User: The target is a GIY-YIG nuclease family protein from Chromatiales: MAYYIFSITSDKKLTFLDEIVNYREARTATRSLRTDQPADTSDVIKMTFAKSQKEAEKLLTMEREPRPIGEEF
The starting nanobody, numbered sequentially along its chain, is: QVQLVESGGGSVQAGGSLRLSCAASGNIDSVNAMGWFRQAPGKEREGVAALILGSPFRYYADSVKGRFTVSLDNAKNTVYLQMNSLKPEDTALYYCAAGRSFYGFFRNQPSNLDYWGQGTQVTVSA

This is the structural model for those sequences.
């Protein structure tokens, strides 16, 4: 588990920026990266907690899936 | 498995310039950050400059801002460090490093970087 930091364009293109285990360090890194962005950018820097980079990418790019239609009772 | 090979070190007088190269080979897709650390005699290793692959984000230590430029040649998988206006204080063994932690460069956490070159010496005489 770690914090995964990505840059996300307005058309949802992801660029992996960093993987950091410690929350405070991840937050510091995210703020520093945001400070370096151009003032008129539409790109968004996000961090997310995940098991892997692939899971983080899935969480950041997917619309929430409908609940599986399965047997509840 | 990433291999890093530095070149371009040497001796120069203060005010001079050098350009270091770090050629990367192997599984380059396993890393997202590449850059440079340095270690002067009697000092701890410190992050100097780094970049994120596929991104305009760059890091520079305060002591080198405006004098050093890190860049990437994607076709050659080679990272460069252009060092201008060199000072005696820049004398150090310079290491190329790569990994999945850009933070390791700007927080001086070299244990977060998985791949290292053998280092190239830069000596700046007064």

Model: All the structures and binding effects here are predictions, not measurements, and may be mistaken.

User: What happens with F57Y in CDR2 and R100K in CDR3?

Model: This design comes out behind the starting nanobody in the prediction. It adds a hydroxyl and swaps one positive side chain for another, but neither version has a reliable pose, so contacts cannot explain the loss.

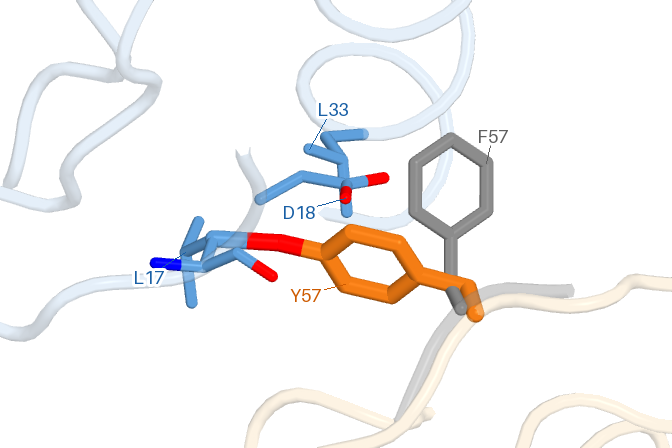
F57Y near target L17, D18 and L33, with the old binder laid onto the new pose, the old side chain gray, the new orange and target residues blue. Throughout, dashed lines are the polar contacts of just the one model drawn; a bond that most other predictions lack is treated as absent in the text.

User: What about S55I in CDR2 with F102D in CDR3?

Model: The pair also falls behind the start in the prediction. A small polar residue becomes hydrophobic and an aromatic one acidic, with the binder's placement still uncertain.

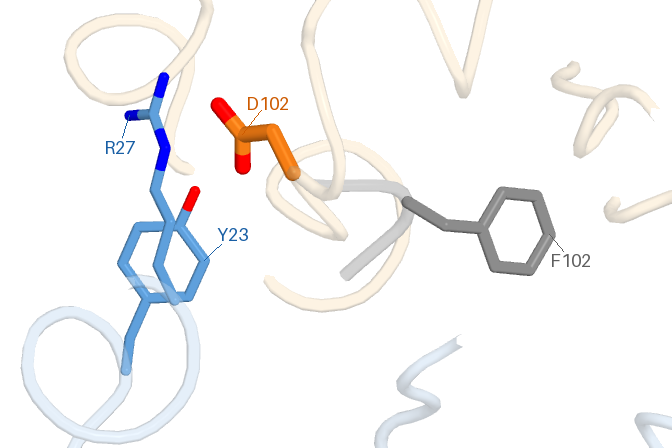
F102D near target Y23 and R27, with the old binder overlaid on the new pose.

User: And S55A with Y103F in CDR3?

Model: The prediction puts it about level, so the start stays the best design so far. A pose does emerge: binder A55 grazes target T15, while binder F103 hydrogen-bonds through its backbone to target D18 and rests against I20, E25 and A29. None of these contacts needs tyrosine's hydroxyl.

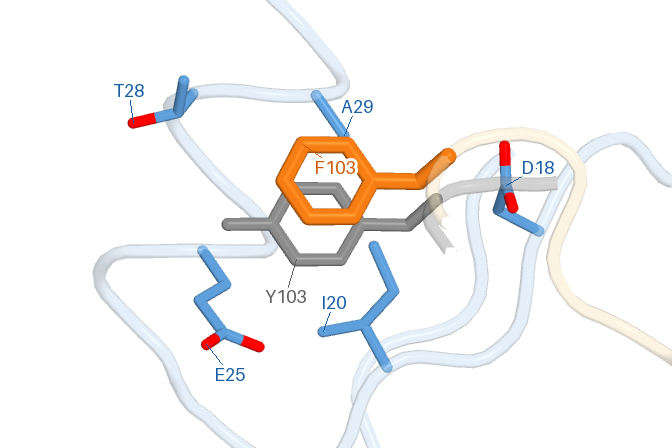
Y103F among target D18, I20, E25, T28 and A29.

User: How do F102R and Y103V fare together?

Model: They come out behind the start in the prediction. CDR3 loses neighboring aromatic rings, but without a dependable pose or separate substitutions, the cause stays open.

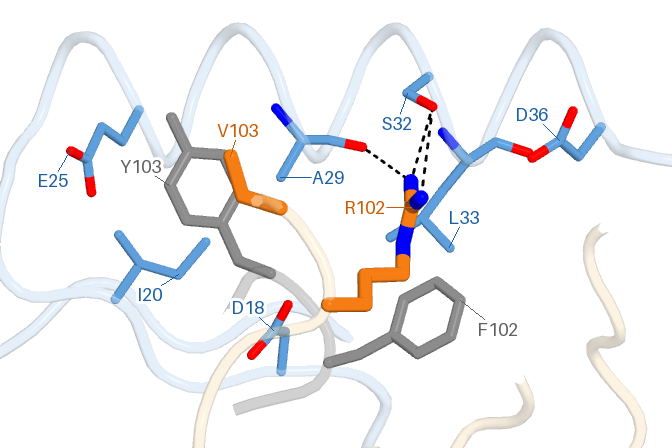
F102R and Y103V with target residues including D18, I20, E25 and L33.

User: Next, R58Y in CDR2 with R100Q?

Model: In the prediction, this design lands behind the start. Both substitutions remove positive charge, though the pose is too uncertain to identify any lost interaction.

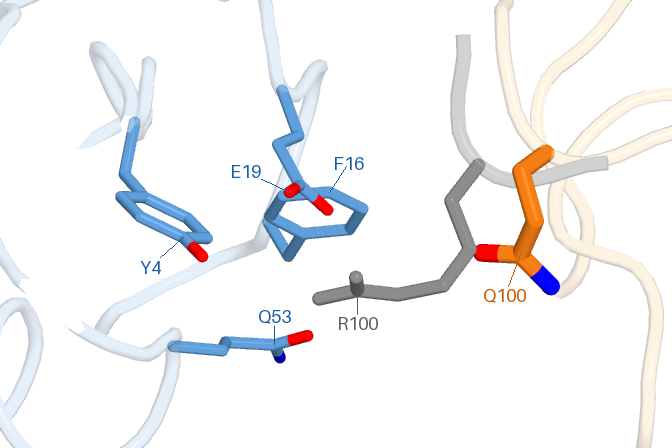
R100Q near target Y4, F16, E19 and Q53.

User: What do S101Y and F102K do in CDR3?

Model: They leave the design behind the start in the prediction. The loop gains a ring at one position and trades a ring for a charge at the next, and no clear pose results.

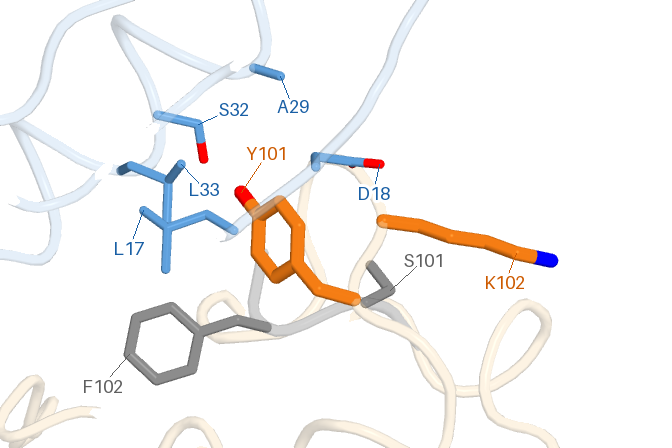
S101Y and F102K near target L17, D18 and L33, with the old binder overlaid on the new pose.

User: How about G54P in CDR2 with F106W in CDR3?

Model: The prediction places this pair behind the start. Proline restricts the backbone and tryptophan adds bulk. Either could matter, but the unresolved pose offers no explanation.

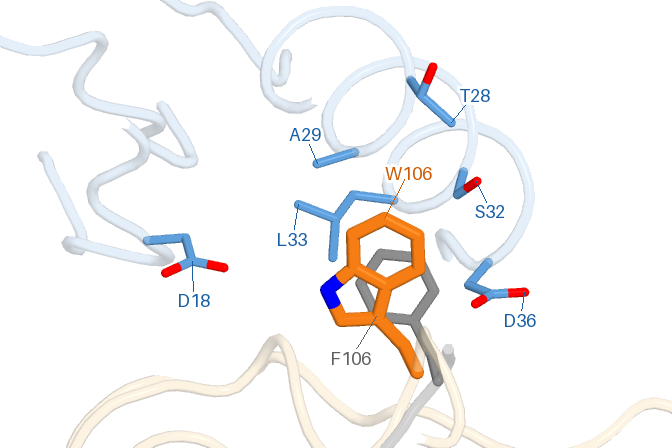
F106W near target A29, S32, L33 and D36, with the old binder overlaid on the new pose.

User: What does F57D do alone?

Model: It comes out behind the start in the prediction. No contacts are reliable, but the result suggests that binder position 57 prefers a hydrophobic ring to a small acid.

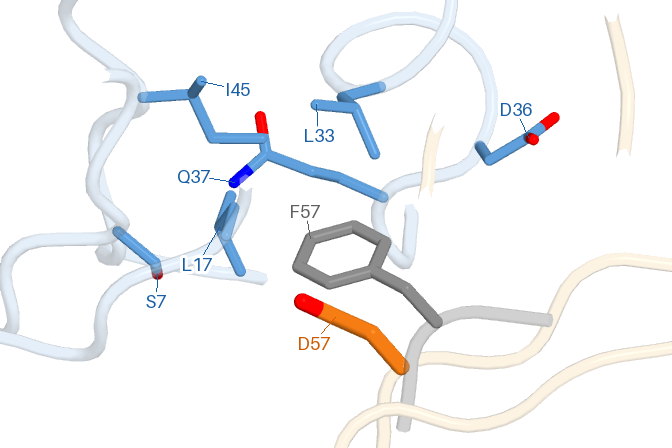
F57D with target residues including L17, L33, D36 and I45.

User: And F102K alone?

Model: This too ends up behind the start in the prediction. The pose remains uncertain, but every design with a charge at binder position 102 has lost ground, hinting that the ring is useful.

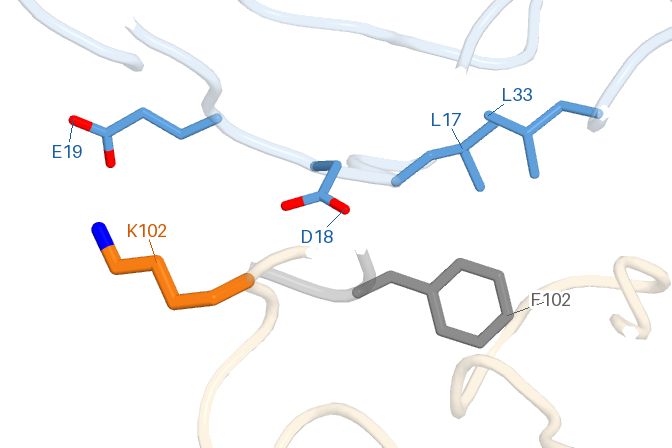
F102K near target L17, D18, E19 and L33.

User: What about S55Y?

Model: It comes out roughly even with the start in the prediction. Binder position 55 seems to tolerate a much larger side chain, although the pose stays unsettled.

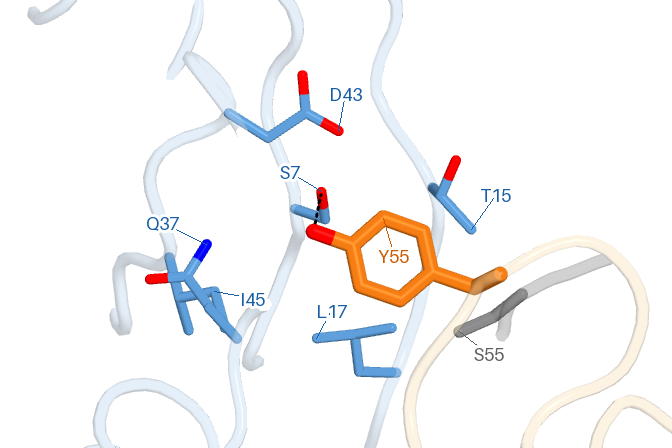
S55Y with target residues including T15, L17 and I45.

User: How does G104Y in CDR3 fare?

Model: It comes out ahead in the prediction and becomes the best design so far. A defined pose appears, with binder Y104 hydrogen-bonding to E25 on a target helix. Glycine has no side chain to offer, whereas tyrosine's hydroxyl can donate to a carboxylate. Replacing glycine may also steady the loop.

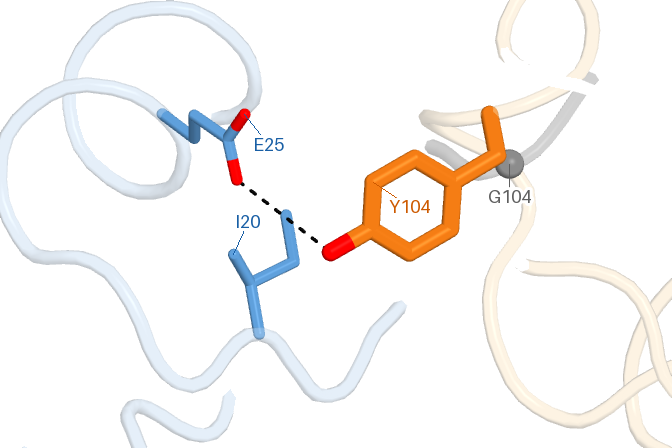
G104Y beside target I20 and E25.

User: With Y104 carried forward, what does R58K do?

Model: The prediction has it level with the best design so far, and R58 stays. Arginine and lysine both only brush target D36, so this position appears to contribute little directly.

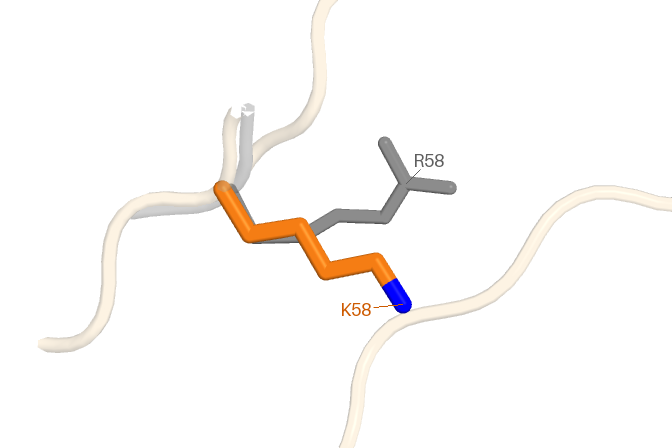
R58K, with no target residue close enough to draw.

User: And F106K?

Model: This substitution pulls ahead in the prediction and joins Y104 in the best design so far. Binder F106 lies against target S32, whereas K106 hydrogen-bonds to that serine and forms a salt bridge with target D36. This polar, acidic stretch of helix probably suits an amine better than a ring. Binder R100 also gains packing against target E19.

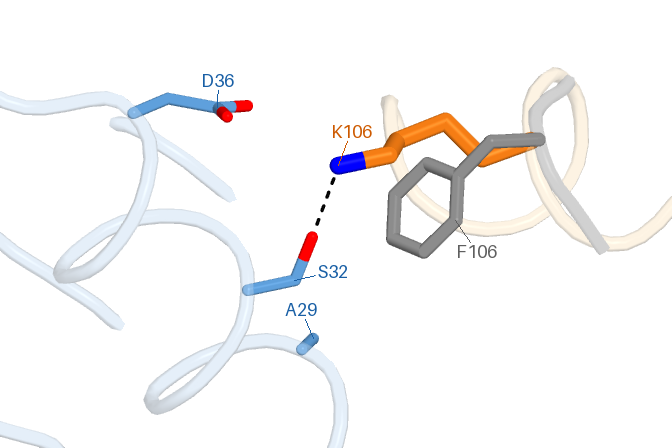
F106K beside target A29, S32 and D36.

User: What happens on adding R58T and, in CDR3, N112K?

Model: Together they come out ahead in the prediction, and both are carried forward. Neither position touches the target consistently before or after, and binder R100 loses its packing against target E19. The contacts do not explain the gain, and neither substitution can be credited alone.

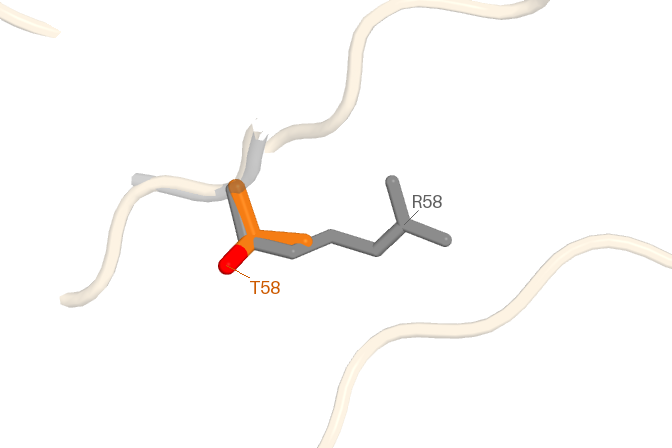
R58T, with no target residue near enough to show.

User: What about R100K alone on that design?

Model: It drops behind the best design so far in the prediction. Binder R100 packs against target F16, forms a salt bridge with E19 and hydrogen-bonds to Q53, while K100 merely skims target D18 and E19. Charge alone seems insufficient: arginine's longer reach and flat guanidinium group probably let it engage these partners together. That fits the earlier designs with lysine or glutamine here.

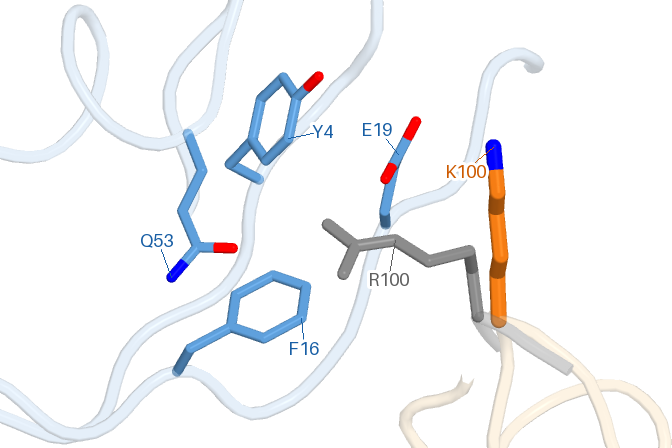
R100K near target Y4, F16, E19 and Q53.

User: How do S101P and Y104F fare?

Model: They come out far behind the best design so far in the prediction. Binder S101 hydrogen-bonds to target D18, but P101 only rests against it. Binder Y104 hydrogen-bonds to and packs against target E25, while F104 makes no lasting contact. Binder F57 gains packing on target I45, without making up the difference. Losing the hydroxyls that face these acids is a plausible cause, though proline may also distort the loop, and the effects cannot be separated.

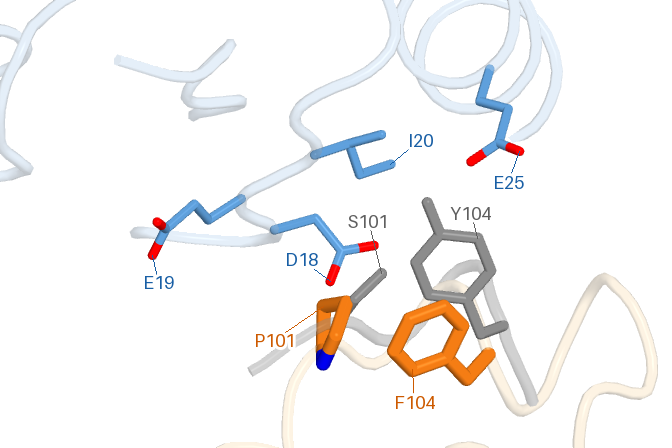
S101P and Y104F near target D18, E19, I20 and E25.

User: And S55A with L113I in CDR3?

Model: The prediction puts this design ahead, and both substitutions are kept. Binder residue 55 only grazes target T15 and L17 as either serine or alanine, and residue 113 has no consistent target contact either way. Elsewhere, binder F57 gains packing on target I45, and binder R100 regains it on target E19. The loops may settle differently, but neither substitution is isolated.

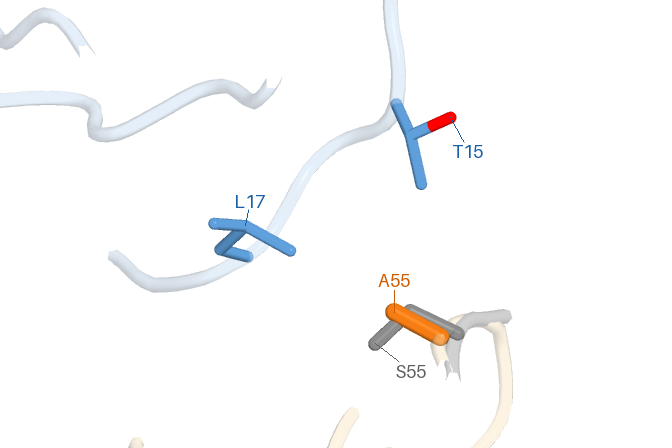
S55A beside target T15 and L17.

User: Which design is best overall?

Model: That last one, carrying S55A, R58T, G104Y, F106K, N112K and L113I. It comes out far ahead of the start in the prediction, with a confidently modelled interface.

Its sequence is: QVQLVESGGGSVQAGGSLRLSCAASGNIDSVNAMGWFRQAPGKEREGVAALILGAPFTYYADSVKGRFTVSLDNAKNTVYLQMNSLKPEDTALYYCAAGRSFYYFKRNQPSKIDYWGQGTQVTVSA

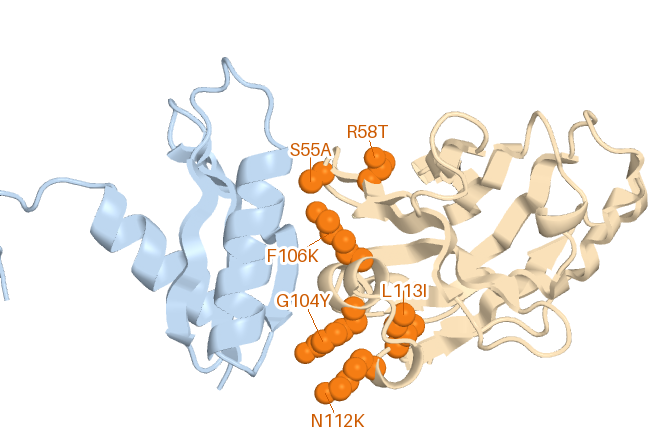
The whole final complex, with the target pale blue, the binder pale orange and side chains that differ from the start as orange spheres.

User: What does this target want from a binder?

Model: The predictions favor a CDR3 that offers hydrogen-bond donors and positive charges to the target's acids. That means binder arginine at 100 for target F16, E19 and Q53, serine at 101 for target D18, tyrosine at 104 for target E25, and lysine at 106 for target S32 and D36.

They also favor hydrophobic packing around those bonds. Binder F102 and Y103 both hydrogen-bond through the backbone to D18 on a target strand, with F102 lying against target L33 and Y103 against target I20, E25, T28 and A29. In CDR2, binder I52 meets target L17, and binder F57 covers target L17, L33, D36, Q37 and I45. In CDR1, binder N32 packs on target F16 and hydrogen-bonds to the backbone of target L17, though neither N32 nor I52 is varied.

The predictions argue against an acid at binder position 57, lysine at 100 or 102, and proline at 101 combined with phenylalanine at 104. Binder positions 55 and 58, at the edge of the interface, appear more forgiving.